The binder, a nanobody, covered a surface of the target where an exposed β-strand runs beside a helix, offering backbone hydrogen-bonding groups, aliphatic patches and several charged side chains. The target was a tryptophan synthase beta chain-like PALP domain-containing protein from Bacteroidota. All structures and binding outcomes described here were computed, and none was measured in an experiment.

Target sequence: MSSLNSKSLKKGIICSSASNHAQGVAYACNKLNVKGIIYMPITTPLQKIDQVNYFGKKSIEIILTGNTYDGAQQAAMAHSIESNIEFINPFDDLKVIEGPATVGM

Starting nanobody: EVQLVESGGGLVQPGGSLRLSCAASGFTIRYTIMAWFRQAPGKEREGVSGIVVIRNKPYYADSVKGRFTISSDNAKNTVYLQMNSLRPEDTAVYYCARRRGISPGGDWSEGYDYWGKGTLVTVSS

Residues are numbered sequentially along each chain, not by an antibody scheme, and belong to the binder unless assigned to the target. Each design was made from, and compared with, the baseline: the best design up to that point.

## Design 1

R55H + G101V ranked worse than the starting nanobody. Arg55 in CDR2 had formed a salt bridge with target Asp50, while Gly101 in CDR3 lay lightly against target Ile62 and Ile63. The variant could not be placed reliably, so a weakened charge pair and crowding at the strand remained only possible explanations.

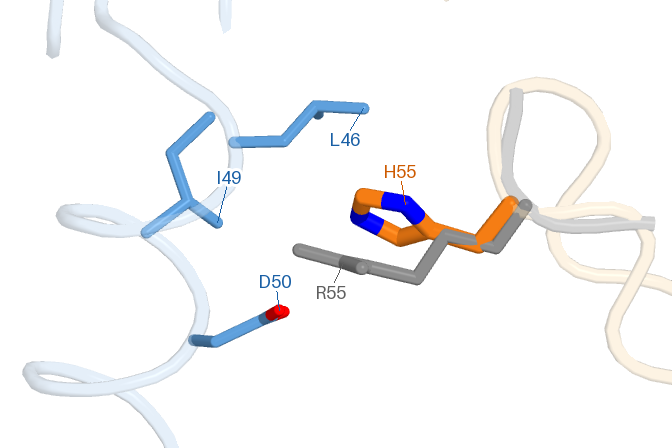
R55H, overlaid on the baseline pose near target Leu46, Ile49 and Asp50, with the old side chain gray, the new one orange and target residues blue. Dashes in these pictures mark polar contacts in a single prediction; the text counts only contacts that most of the models share.

## Design 2

S103G was predicted to be advantageous and became the baseline. Ser103 in CDR3 had hydrogen-bonded to target Asn53, rested against target Glu61 and Ile62, and paired with the latter's backbone. Glycine instead made a backbone hydrogen bond to target Glu61, and Arg100 lost contact with target His79. These sparser contacts did not explain the gain.

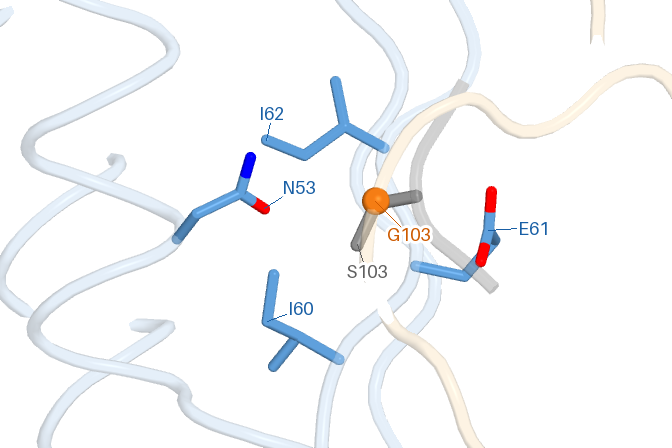
S103G beside target Asn53, Ile60, Glu61 and Ile62.

## Design 3

V52T + P104D scored above the baseline, and both changes were carried forward. Position 52 in CDR2 made no lasting target contact in either form. In CDR3, Pro104 had rested on target Asn53, whereas Asp104 lay against target Lys57. Arg55 gained a hydrogen bond to target Asn53, and Gly105 lost its backbone bond to target Ile60. An acid near lysine may have helped, but neither change was tested alone.

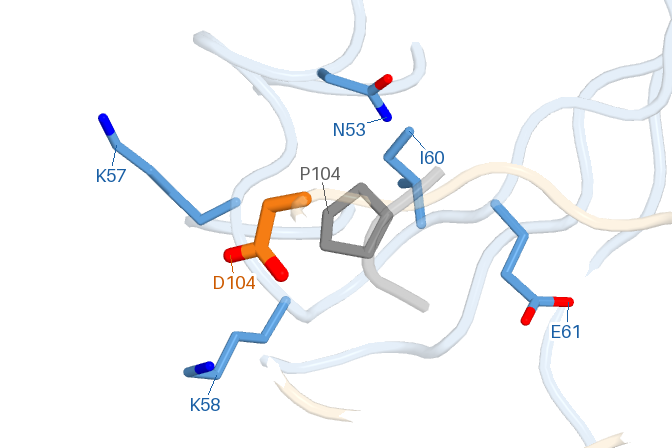
P104D with target Asn53, Lys57 and Lys58.

## Design 4

R55Y + D107Q gave a predicted loss. Tyr55 touched and hydrogen-bonded to target Asp50, but arginine's salt bridge and its bond to target Asn53 were gone. Position 107 in CDR3 had no steady partner before or after. Asp104 left target Lys57, while Ile102 gained contact with target Ile62. A neutral hydrogen bond was probably a poor substitute for the charge pair.

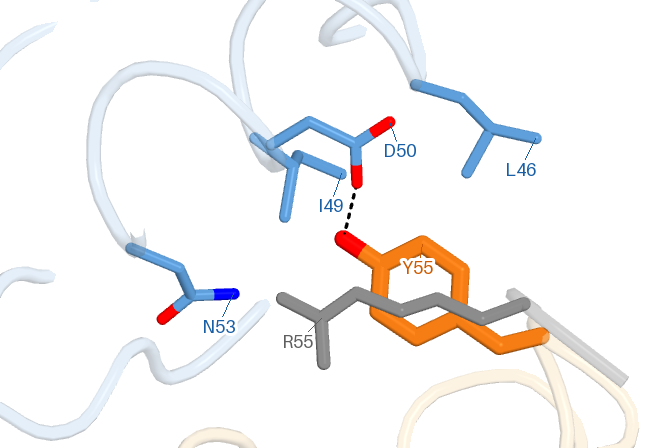
R55Y near target Leu46, Ile49, Asp50 and Asn53.

## Design 5

I54V + D104G scored below the baseline. The shorter Val54 in CDR2 still reached target Leu46. Gly104 traded the contact with target Lys57 for a backbone hydrogen bond to target Asn53, which lost its bond to Arg55. Trimming either side chain could have been responsible.

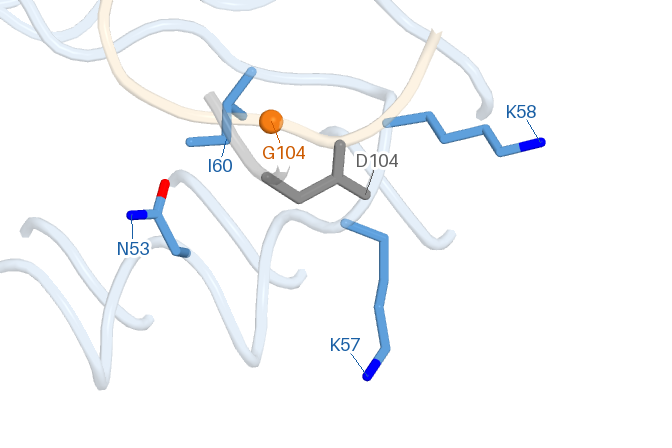
D104G with target Asn53, Lys57, Lys58 and Ile60.

## Design 6

G103N + D104R was predicted to be damaging. Asn103 engaged far more than glycine had, hydrogen-bonding to target Asn53 and the backbone of target Ile60 and Ile62. Gly101 and Ile102 also gained strand contacts. However, Arg104 found no stable partner, and Arg55 lost its bond to target Asn53. Replacing an acid with a positive charge near target Lys57 may have outweighed the new bonds.

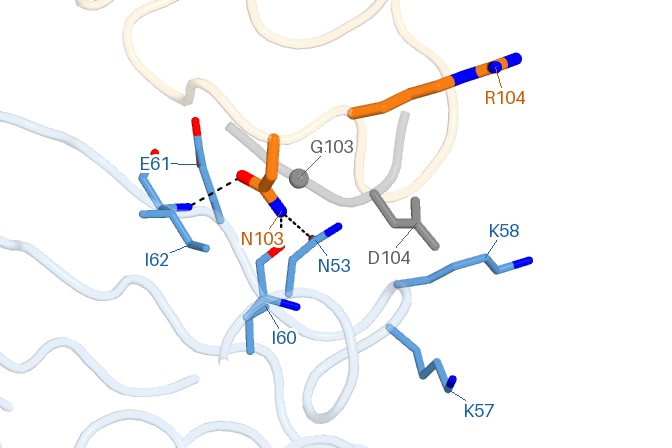
G103N + D104R alongside target Asn53, Lys57, Ile60 and Ile62.

## Design 7

R55K + G103N + D104E ranked worse. Lys55 preserved the salt bridge to target Asp50 but not the bond to target Asn53, and Asn103 bonded to the backbone of target Lys58 and Ile60. Glu104 lay on target Asn53 rather than Lys57, bringing its carboxylate close to target Asp50. Repulsion between these acids plausibly contributed.

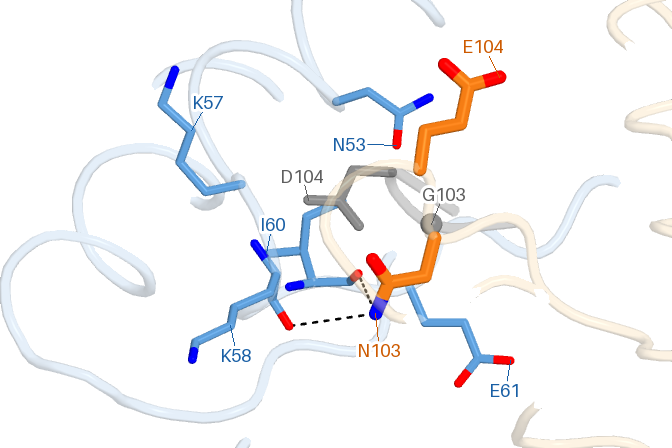
G103N + D104E near target Asn53, Lys57, Lys58 and Ile60.

## Design 8

Y31F + G101R + D104P produced a large predicted loss. Tyr31 in CDR1 had covered target Ile42 and Leu64, Gly101 had skimmed the strand, and Asp104 had met target Lys57. No dependable complex emerged. Earlier baselines had accommodated Pro104, which cast some suspicion on the bulky Arg101 or the missing tyrosine hydroxyl, without separating them.

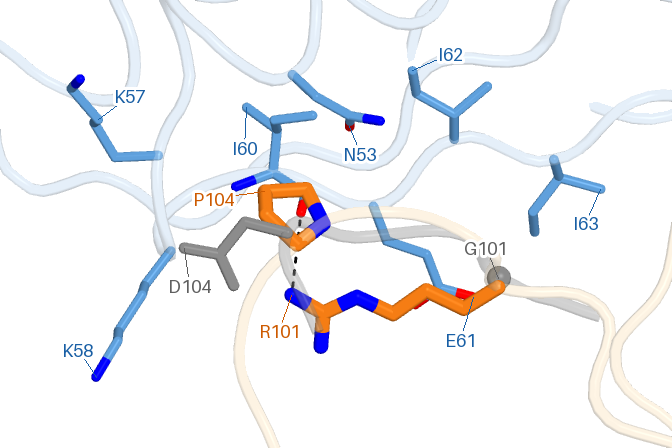
G101R + D104P with target Asn53, Lys57, Glu61, Ile62 and Ile63.

## Design 9

R100Y + G106S scored far below the baseline. Both CDR3 residues had made only glancing contacts, Arg100 with target Tyr39, Ile62 and Ile63, and Gly106 with target Lys58. The variant's placement was uncertain, and such light contacts did not account for the size of the loss.

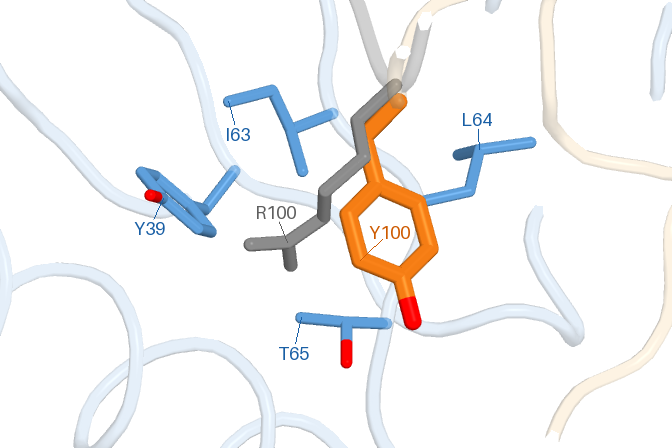
R100Y near target Tyr39, Ile63, Leu64 and Thr65.

## Design 10

Y31N alone was predicted to be highly damaging. With the ring that had lain across target Ile42 and Leu64 removed, the binder had no well-defined position. A small polar amide probably could not replace an aromatic face on this hydrophobic patch.

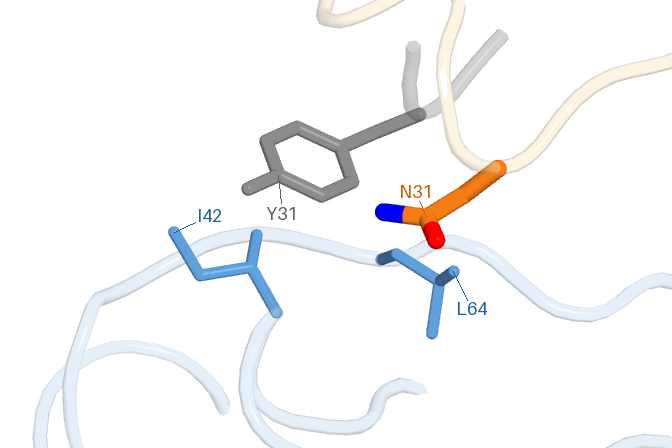
Y31N beside target Ile42 and Leu64.

## Design 11

G103S + D104Y + G105Y ranked better and became the baseline. The restored Ser103 bonded to the backbone of target Ile60 and touched target Glu61. Tyr104 lay against target Asp50 and Asn53, hydrogen-bonding to the first through its side chain and the second through its backbone. Where Gly105 had lacked a steady partner, Tyr105 spread over target Asn53, Tyr54, Lys57 and Lys58. Arg55 exchanged its bond to target Asn53 for contact with target Leu46. Broader coverage of the helix by the rings likely helped, although no change was isolated.

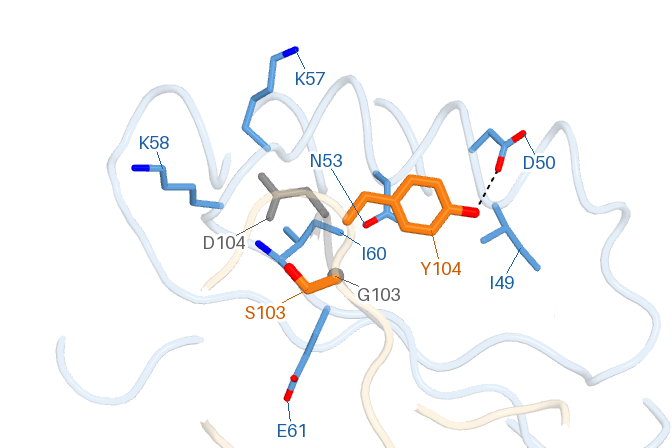
G103S + D104Y with target Asp50, Asn53, Ile60 and Glu61.

## Design 12

G101A + Y104V + Y105G ranked far worse. It removed both rings from the target helix and added a methyl group where Gly101 had grazed the strand, and no reliable arrangement was found. Earlier baselines had been placed without those tyrosines, so Ala101 or the β-branched Val104 may also have disturbed the loop.

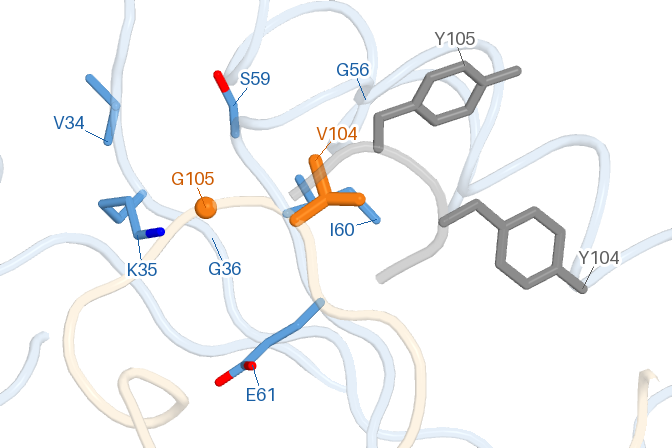
Y104V + Y105G, overlaid on the baseline pose, with target Lys35, Gly56, Ser59, Ile60 and Glu61.

## Design 13

A predicted loss followed Y31W + R100W + I102V. Trp31 still covered target Ile42 and Leu64, but Trp100 only brushed target Ile63, against which arginine had rested. Val102 retained its backbone pairing with target Ile62 and added a backbone bond to target Asn53. The Ser103 bond moved from target Ile60 to Ile62, and Tyr105 lost target Tyr54, suggesting a less favorable seating of CDR3.

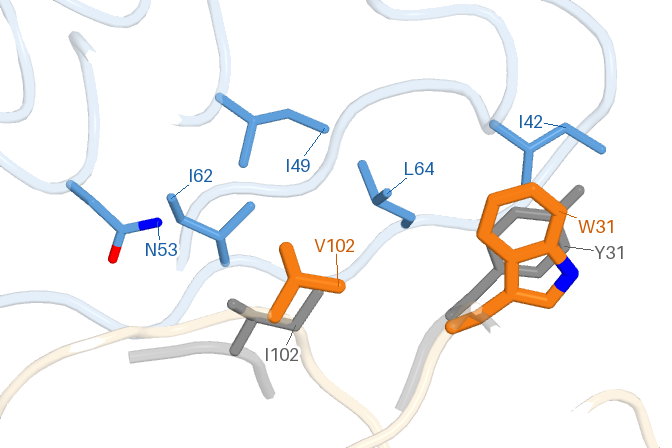
Y31W + I102V near target Ile42, Asn53, Ile62 and Leu64.

## Design 14

I102V + S103L was predicted to be strongly damaging. Val102 kept isoleucine's contacts with target Ile62 and Leu64, whereas Leu103 lost serine's contacts with target Ile60 and Glu61. Tyr104 also lost its backbone bond to target Asn53, and Tyr105 parted from target Tyr54. Leucine, bulkier than serine and lacking its hydroxyl, was the likelier cause, though valine was never tested alone.

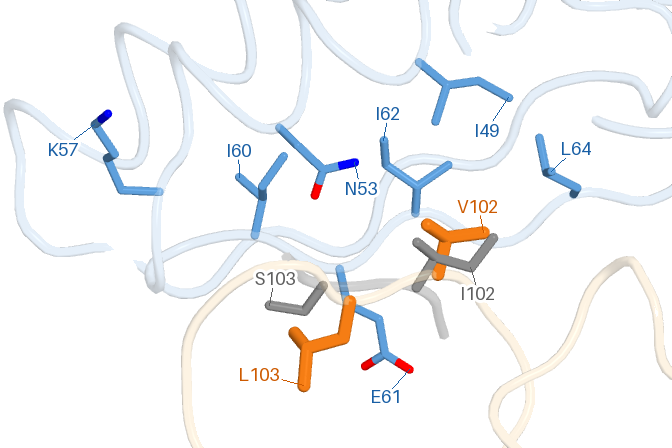
I102V + S103L beside target Ile60, Glu61, Ile62 and Leu64.

## Design 15

R99N scored far below the baseline. Arg99 in CDR3 had formed a salt bridge with target Glu61, but the short, neutral asparagine made no lasting contact. The binder shifted, Ser103 disengaged from target Ile60 and Glu61, and Tyr104 lost its backbone bond to target Asn53. The charge pair therefore appeared to hold the loop in register.

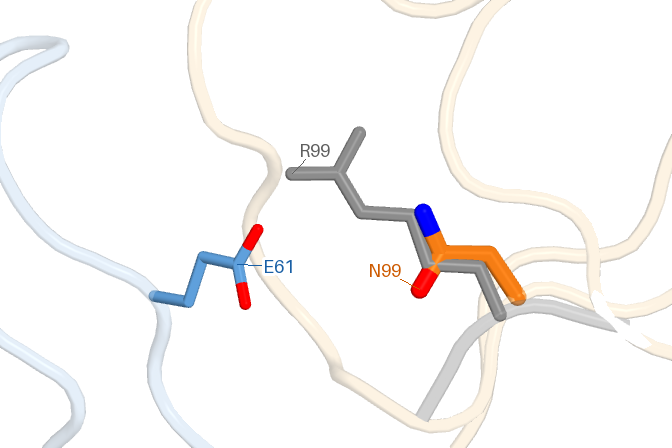
R99N with target Glu61.

## Design 16

R99Y + Y104P led to a large predicted loss. The changes removed the charge paired with target Glu61 and the ring lying on target Asp50 and Asn53, and proline also constrains the backbone. The complex could not be modelled with confidence, and either change may have contributed.

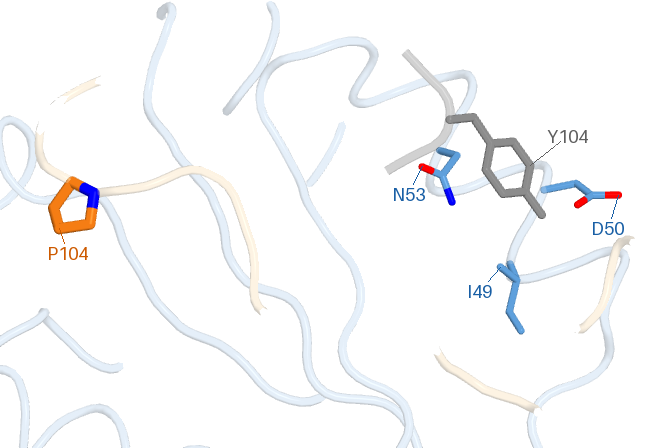
Y104P, overlaid on the baseline pose, near target Ile49, Asp50 and Asn53.

## Final design and target preferences

Design 11 was the best overall, ranking far better than the starting nanobody, with a confidently predicted interface. Its net changes were V52T + P104Y + G105Y, since position 103 had returned to serine.

Final sequence: EVQLVESGGGLVQPGGSLRLSCAASGFTIRYTIMAWFRQAPGKEREGVSGITVIRNKPYYADSVKGRFTISSDNAKNTVYLQMNSLRPEDTAVYYCARRRGISYYGDWSEGYDYWGKGTLVTVSS

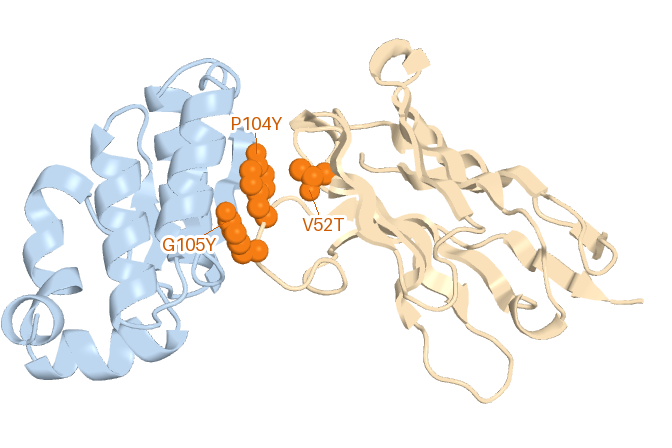
The final complex, with the target pale blue, the binder pale orange and side chains that differ from the start as orange spheres.

The predictions favored a binder that engaged strand and helix together. At the strand, this meant Arg99 paired with target Glu61, an aromatic Tyr31 over target Ile42 and Leu64, and Ile102 bonded backbone to backbone with target Ile62. Single changes supported the first two most directly. Position 103 suited a small residue, glycine or serine. At the helix, the preferred arrangement had Ile54 on target Leu46, Arg55 paired with target Asp50, and tyrosines at 104 and 105 covering the surface from target Asp50 to Lys58.

The predictions disfavored losing the charge at 99 or the ring at 31. Less certainly, because the changes came in combination, they also argued against replacing Arg55 or Gly101, placing an aromatic residue at 100 or leucine at 103, and bringing an acid close to target Asp50.